The target was prefoldin subunit beta from Archaea.

Target sequence: MQKIPPNIQHEIQQFQQMEQQYQMVAAQKQKLSIELNETTLALQELEKEADIVYKSIGSILVKTDKEELKKELGEKKENLDVRLKTLERQEQRLLEKLKNMRAKIEQMLGSAGVQAG

Starting nanobody, numbered sequentially along its chain: QVQLQESGGGLVQAGGSLRLSCAASGNTLSIVRMGWYRQAPGKEREFVAGILGDRINYADSVKGRFTISRDNAKNTVYLQMNSLKPEDTAVYYCAALVVTGFKEYWGQGTQVTVSS

Predicted starting complex, target first:
């Protein structure tokens, strides 16, 4: 119901853009976290005494060498770890910016007479 | 999108106490104001207490009896209601003002009934 003061509209638009970036990074991080967990579990299963292993290629399963698969998944795990650390840093930077922008908007709303209630 | 879930309402005798909770979920980073409103039968919805940033405000009718507080880690605001009176009987609504679109979101409400 309250009218948005003109000097606050720009800050709100900047917040929305940053929020969208934050949400995209958070979604990507969650996707990679799921993939990392699956890769880790697969490596744990390969440490067991299974003799025959398969890997998924598209919608089919292909019989594969156990030691070669261990190496492949190990490299995949390392790659996911690095990418996740990068996304975590990105996510934290965006979150801090959003909190600062929100605090600025809260101050501007107070100065414009928007009350706590 | 923000969803608000109130809890803690109920029946209490005059002079008693209740603590209401409002948990926010969804896009909580864009919330700049949270507060409590109430609506008694046949009356307009009225402001009770609110938090905007570091600022807290109360309706005159509840000052000294009600205390609003916030747990940022849980995205939850509380309303501690002491020395309750029959005139405090109402449906209590949680509301959040969101920066995005400058929209206000409301919970479903929780009934507080104060018997004499």
């Amino acid at each position: 119901m309250q009218k948005i003061p003109p000097n606050i509209q720009h800050e709100i638009q900047q917040f929305q853009q940053m929020e969208q970036q934050y949400q995209m990074v958070a979604a990507q991080k969650q996707k990679l976290s799921i993939e990392l967990n699956e890769t880790t579990l697969a490596l744990q299963e390969l440490e067991k005494e299974a003799d025959i292993v398969y890997k998924s290629i598209g919608s089919i399963l292909v019989k594969t060498d156990k030691e070669e698969l261990k190496k492949e998944l190990g490299e995949k795990k390392e790659n996911l770890d690095v990418r996740l650390k990068t996304l975590e840093r990105q996510e934290q930077r965006l979150l801090e910016k959003l909190k600062n922008m929100r605090a600025k908007i809260e101050q501007m709303l107070g100065s414009a007479g928007v009350q706590a209630g | 999108q923000v969803q608000l879930q109130e809890s803690g309402g109920g029946l209490v005798q005059a002079g008693g106490s209740l603590r209401l909770s409002c948990a926010a979920s969804g896009n909580t980073l864009s919330i700049v104001r949270m507060g409590w409103y109430r609506q008694a039968p046949g009356k307009e919805r009225e402001f009770v207490a609110g938090i905007l940033g570091d600022r807290i405000n109360y309706a005159d009718s509840v000052k000294g009896r009600f205390t609003i507080s916030r747990d940022n880690a849980k995205n939850t605001v509380y309303l501690q209601m002491n020395s309750l009176k029959p005139e405090d009987t109402a449906v209590y609504y949680c509301a959040a003002l969101v920066v995005t679109g400058f929209k206000e979101y409301w919970g479903q409400g929780t009934q507080v009934t104060v018997s004499s």

None of these binders was made or assayed, and all structures and binding effects are predictions.

## Variant 1: V99W and F102L

Relative to the starting template, V99W with F102L made the predicted interaction much weaker. In the binder's CDR3, V99 had rested against target I12, F15 and I105, and F102 against target I4, I12 and L109. The variant could not be placed reliably. Tryptophan may have crowded this hydrophobic surface, or leucine covered too little of it.

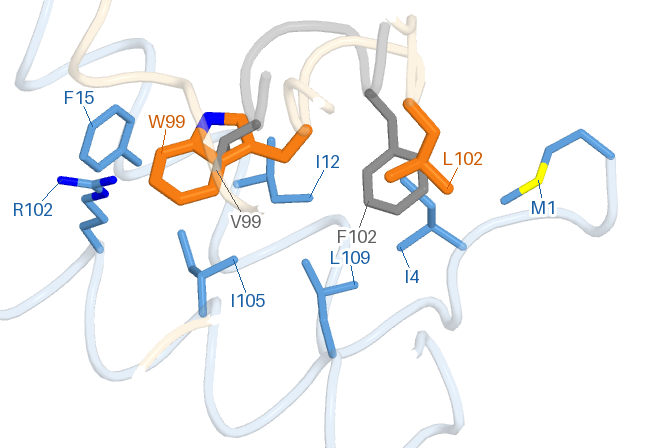
V99W and F102L near target I4, I12, F15, I105 and L109, with old side chains gray, new ones orange and target residues blue. Each close-up shows one of several predicted models, with close polar atoms joined by dashes; the text counts only contacts that most of the models share.

## Variant 2: G53L and T100Y

In silico, G53L with T100Y sharply lowered affinity. G53 in CDR2 had grazed target E106, while T100 in CDR3 had touched target Q16 and hydrogen-bonded to E19. No dependable binding geometry emerged, perhaps because one or both larger side chains lacked room.

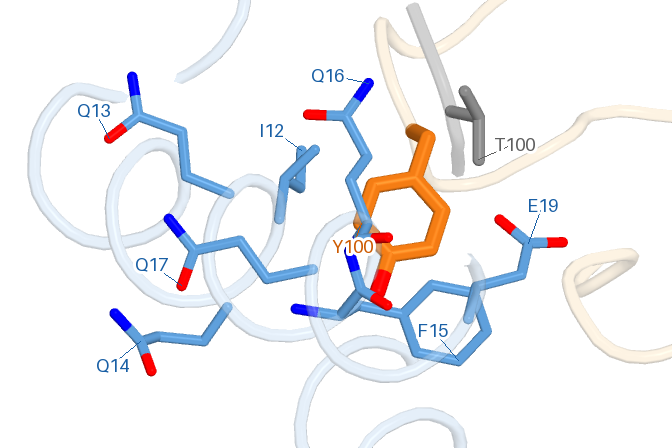
T100Y, laid onto the template's pose, near target F15, Q16 and E19.

## Variant 3: N27K and S30M

Carrying N27K and S30M in CDR1, the binder was predicted to attach less firmly. N27 had hydrogen-bonded to target E19, which lysine scarcely reached despite its complementary charge. Methionine kept little of serine's contact with target F15. Binder V32 also left target L109, and binder T100 lost its bond to E19.

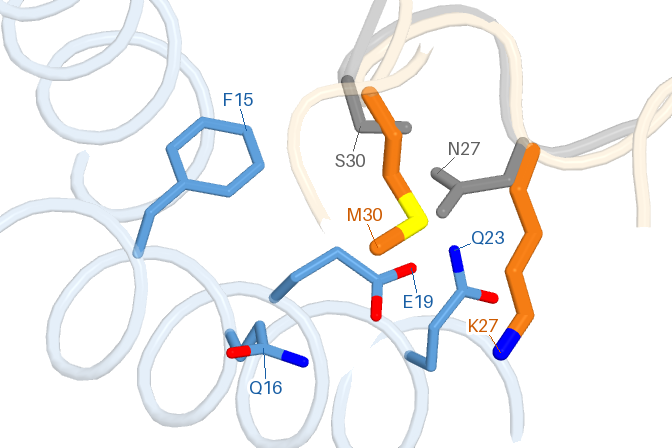
S30M and N27K near target F15 and E19.

## Variant 4: R33N

R33N appeared to have little effect on modelled binding and was not retained. Like arginine, this CDR1 asparagine bonded to the backbone of target Q115 and touched A116. It also engaged target G117, as did binder Y37, but binder T100 lost its bond to target E19. The gains and loss may have cancelled.

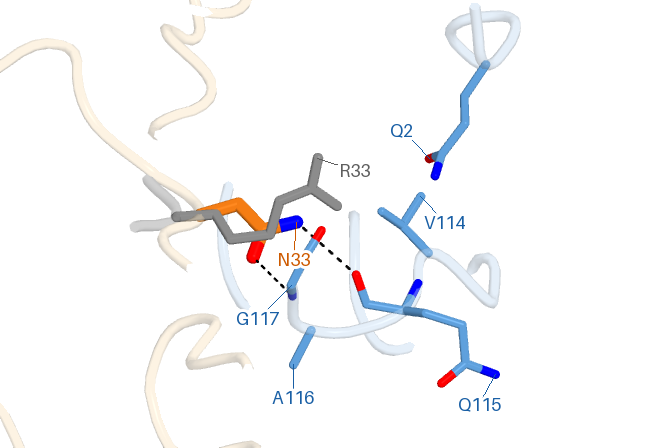
R33N beside target Q115, A116 and G117.

## Variant 5: R55L

Compared with the template, R55L greatly weakened the predicted interaction. R55 in CDR2 had lain against target G110, and with leucine the complex had no reliable arrangement. Arginine's reach or charge may have mattered, but that modest contact did not explain so large an effect.

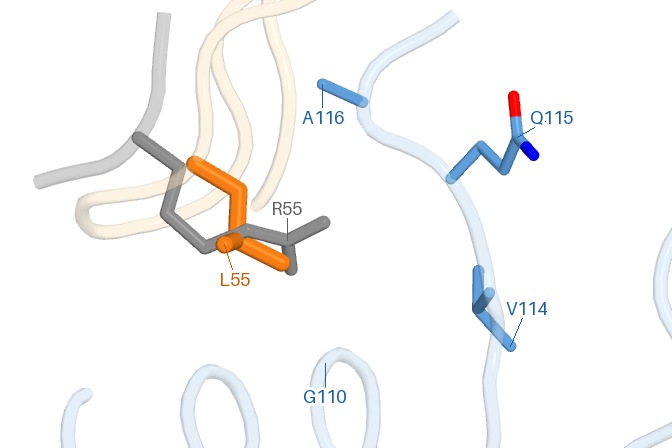
R55L near target G110.

## Variant 6: F102Y

By computation, F102Y raised affinity, and this variant became the template. The CDR3 ring kept its contacts with target I4, I12 and L109 and added Q2, K3 and P5, while binder L29 gained target L98. Tyrosine probably suited this site by preserving the aromatic face while offering a more polar edge to the target's N-terminal loop.

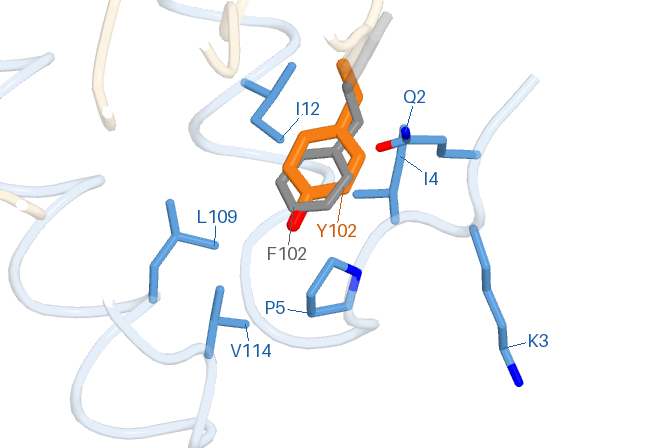
F102Y among target Q2, K3, I4, P5, I12 and L109.

## Variant 7: S30M

With S30M alone, the binder was expected to attach far less firmly. Methionine lay against target F15 as serine had, but binder L29 lost target L98 and binder T100 lost its hydrogen bond to target E19. The longer side chain seemed to unsettle its neighbours without adding contacts.

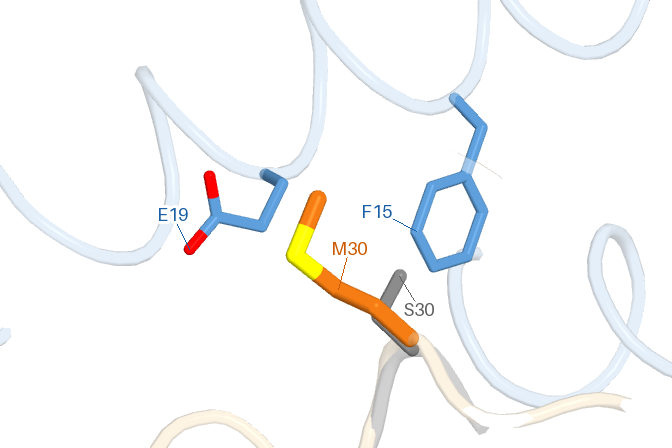
S30M beside target F15 and E19.

## Variant 8: Y102S

Y102S appeared to impair modelled binding. Serine touched only target M1, giving up tyrosine's contacts with Q2 through P5, I12 and L109. Binder L29 and T100 again lost their links to target L98 and E19, respectively. A hydroxyl apparently could not stand in for the ring.

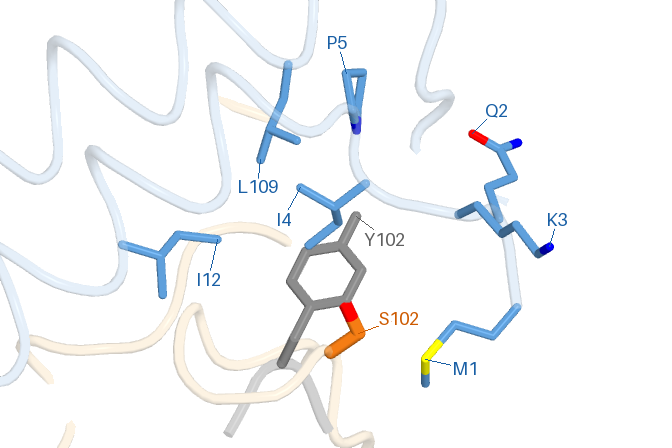
Y102S near target M1 through P5, I12 and L109.

## Variant 9: L52D and G101L

Relative to the template, L52D with G101L made the predicted interaction far weaker, leaving no credible pose. L52 in CDR2 had nestled against target E106, L109, V114 and A116, and G101 in CDR3 had skimmed target Q16. Aspartate may have been repelled by E106, or leucine may have been too bulky at binder position 101.

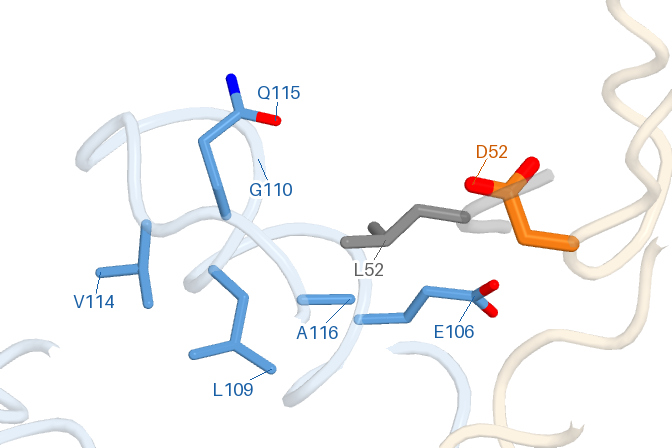
L52D near target E106, L109, V114 and A116.

## Variant 10: V32I and V98T

In silico, V32I with V98T raised affinity, and both were carried forward. In CDR1, isoleucine kept valine's contacts with target R102 and E106 but dropped L109. Neither residue at CDR3 position 98 touched the target consistently. However, binder T100 now lay against target Q16, and the backbone of binder G101 hydrogen-bonded to it. CDR3 may have settled more favourably, though neither substitution could be credited alone.

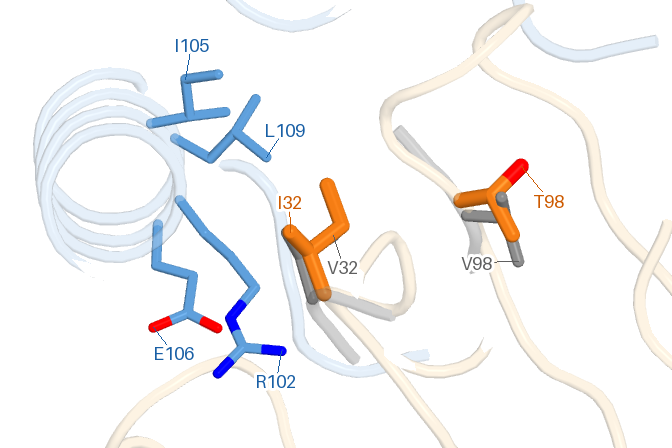
V32I and V98T, with target R102, I105, E106 and L109.

## Variant 11: G101A

Carrying G101A, the binder was predicted to hold much less firmly. Glycine's backbone bond to target Q16 disappeared, and alanine made no lasting contact. A new backbone bond from binder T100 to Q16 and a contact between binder E104 and target M1 did not compensate. This part of CDR3 probably needed glycine's small size or backbone freedom.

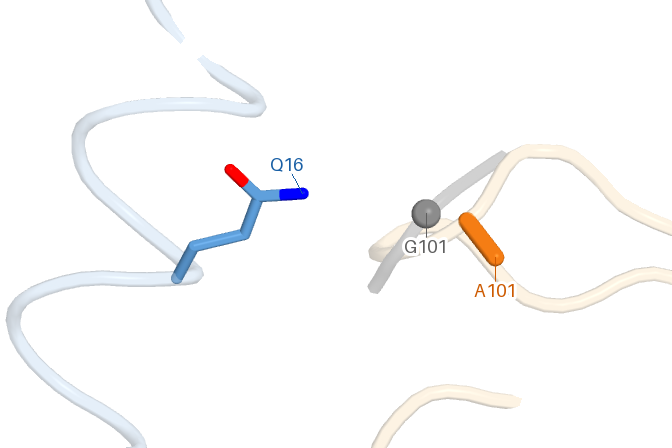
G101A near target Q16.

## Variant 12: T28L and V99P

T28L with V99P appeared to impair modelled binding severely, and the binder found no convincing position. T28 in CDR1 had only brushed target R102, whereas V99 had sat against target I12, F15 and I105. Proline may have distorted CDR3 at this hydrophobic patch, although its effect was not separated from leucine's.

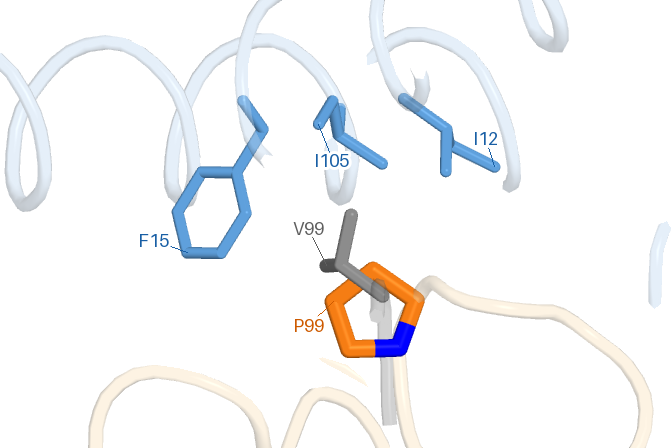
V99P near target I12, F15 and I105.

## Variant 13: S30L

Against the template, S30L weakened the predicted interaction. Leucine added target E19 to serine's contact with F15, and binder L29 and T100 gained target Y22 and F15, respectively. Yet binder T100 and G101 lost their hydrogen bonds to target E19 and Q16, and binder Y102 left target I12. As with methionine, bulk here seemed to disturb CDR3.

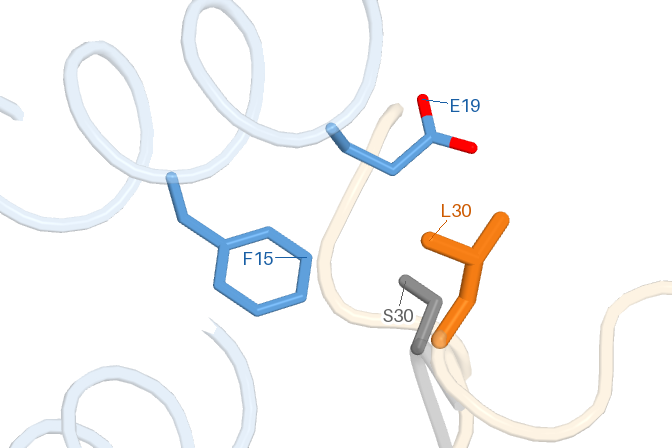
S30L beside target F15 and E19.

## Variant 14: L29Y

L29Y was computed to raise affinity, giving a new template. This CDR1 tyrosine kept leucine's contacts with target L95 and L98 and its backbone bond to R102. It also lay against target F15, E19 and Y22 and hydrogen-bonded to E19 and Q23. A ring tipped with a hydroxyl seemed well matched to this mixed helical surface. The gain came despite the loss of bonds from binder N27 and R33 to target E19 and Q115, and of binder T100's contact with target Q16.

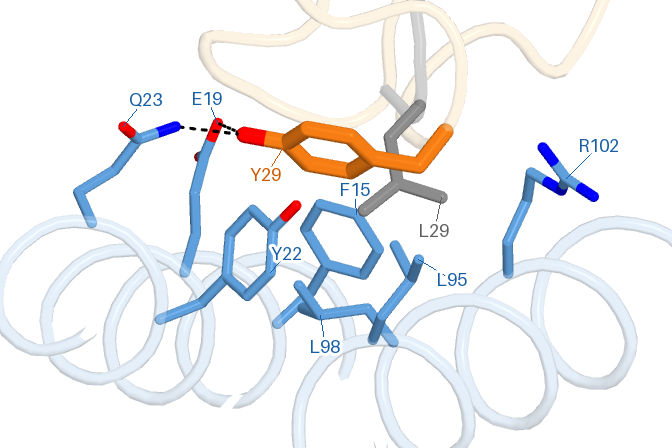
L29Y among target F15, E19, Y22, Q23, L95, L98 and R102.

## Variant 15: L52R

With L52R, the binder was expected to attach less firmly. Arginine traded leucine's packing against target E106, L109 and A116 for a hydrogen bond to the backbone of V114. Binder Y102 regained target L109, but binder N57 lost its bonds to target Q115 and A116. Together with the aspartate variant, this suggested a preference for nonpolar packing over either charge.

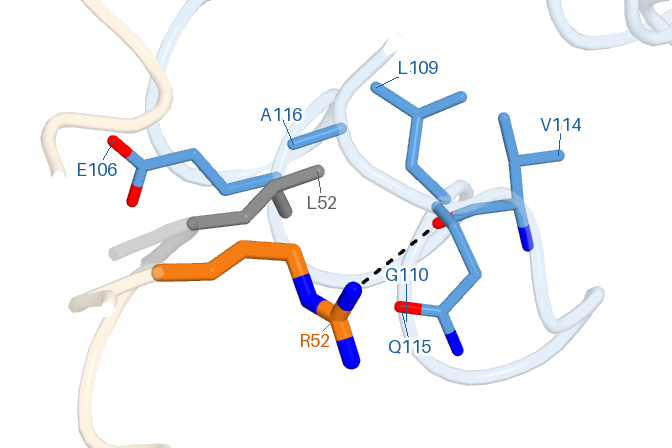
L52R near target E106, L109, V114 and A116.

## Variant 16: T100P

T100P appeared to reduce modelled binding. Proline touched target F15 and Q16 but had no hydroxyl to continue threonine's bond to E19. Binder L52, N57 and V99 also lost interactions with target L109, Q115 and I105, respectively, suggesting that the rigid ring had shifted the wider interface.

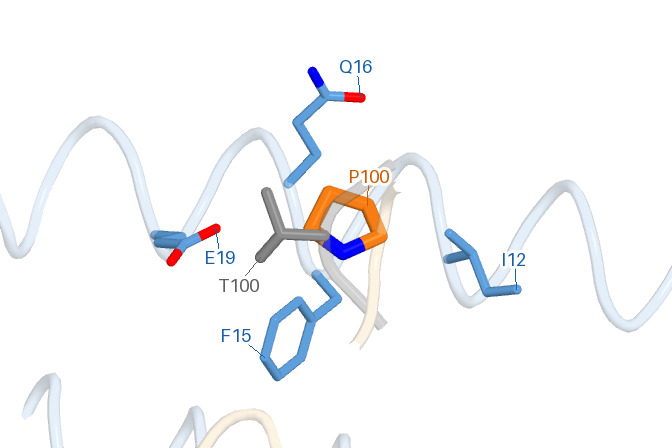
T100P near target F15, Q16 and E19.

## Variant 17: Y29S and Y102F

Relative to the template, Y29S with Y102F made the predicted interaction much weaker, with no trustworthy pose. Serine was presumably too short to span target F15, Y22, L95 and L98 or bond to E19 and Q23. Phenylalanine undid the earlier favourable substitution beside target Q2 through P5. Both changes may have contributed.

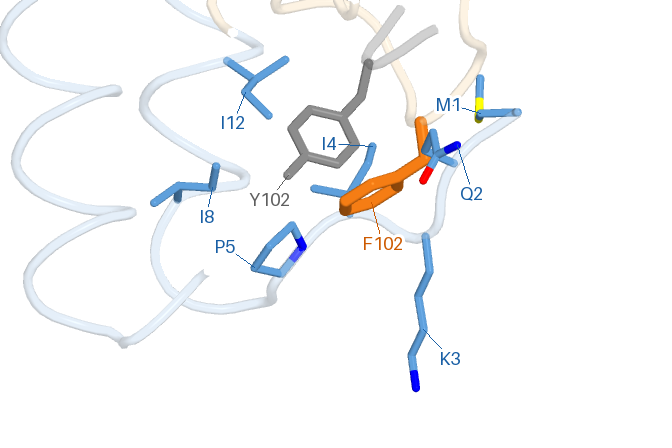
Y102F, laid onto the template's pose, near target Q2 through P5 and I12.

## Variant 18: T28I and I32L

In silico, T28I with I32L left affinity about the same, and neither was kept. Binder position 28 still only grazed target R102. Leucine touched target I105 in place of isoleucine's R102 and E106, while binder V99 picked up R102. The packing seemed merely to have been redistributed.

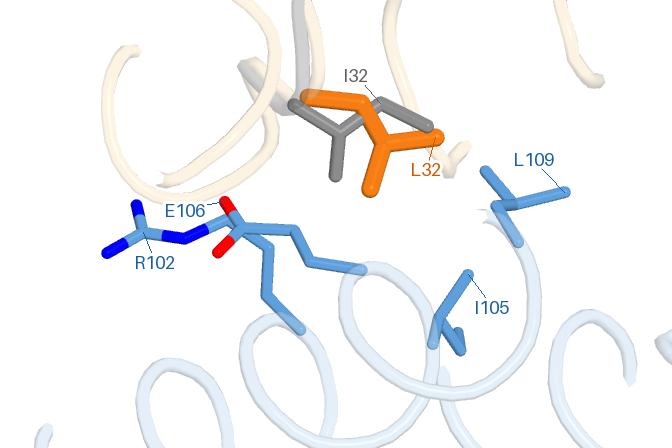
I32L near target R102, I105 and E106.

## Variant 19: E104Q

Carrying E104Q, the binder was predicted to attach about as firmly, so the template stood. The CDR3 glutamate had hydrogen-bonded to target Q2, which glutamine hardly touched, while binder R33 recovered its bond to the backbone of target Q115. The bond to Q2 was either dispensable or offset.

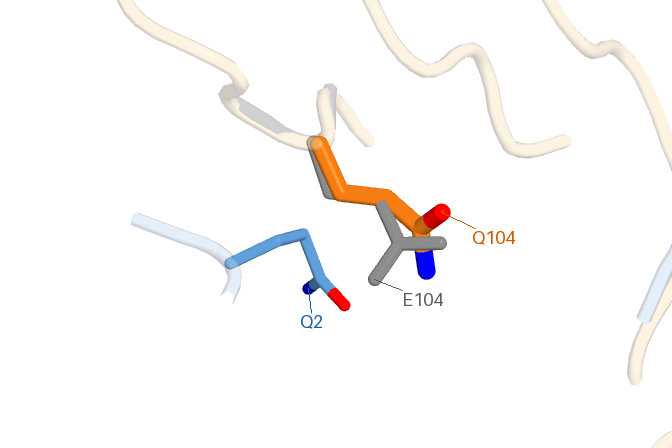
E104Q near target Q2.

## What the predictions favoured

The best design was variant 14, combining L29Y, V32I, V98T and F102Y. It was predicted to bind far better than the starting nanobody, with moderate confidence in the modelled interface.

Final sequence: QVQLQESGGGLVQAGGSLRLSCAASGNTYSIIRMGWYRQAPGKEREFVAGILGDRINYADSVKGRFTISRDNAKNTVYLQMNSLKPEDTAVYYCAALTVTGYKEYWGQGTQVTVSS

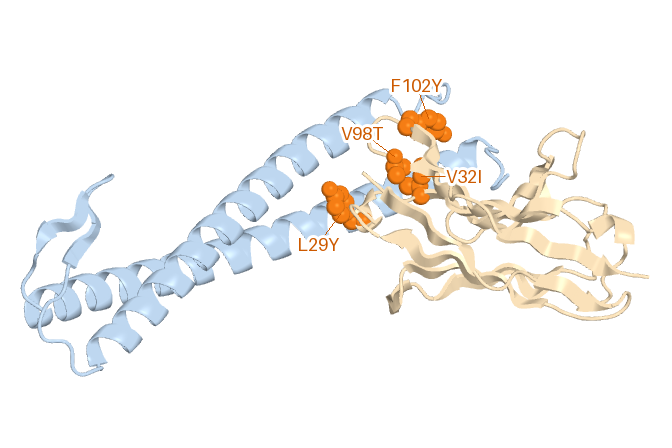
The final complex, with the target pale blue, the binder pale orange and side chains that differ from the start as orange spheres.

The predictions favoured tyrosine at binder positions 29 and 102. The first joined packing on target F15, Y22, L95 and L98 with hydrogen bonds to E19 and Q23, and the second covered the target's N-terminal loop and I12. Between them, the preferred CDR3 offered a compact hydrophobic V99 to target I12, F15 and I105, the hydroxyl of T100 to E19, and the backbone of G101 to Q16. CDR2 did best with nonpolar L52 against target E106, L109 and A116 and with R55 beside G110, while N57 bonded to the target's C-terminal tail. Binder position 32 accommodated branched aliphatic residues, and positions 33 and 104 tolerated the polar replacements tried.

The models disfavoured bulk at binder position 30, charge at 52, leucine at 55, proline at 100, any side chain tried at 101 and loss of the ring at 102. Added contacts tended to help when the hydrophobic packing and hydrogen bonds of CDR3 remained largely intact.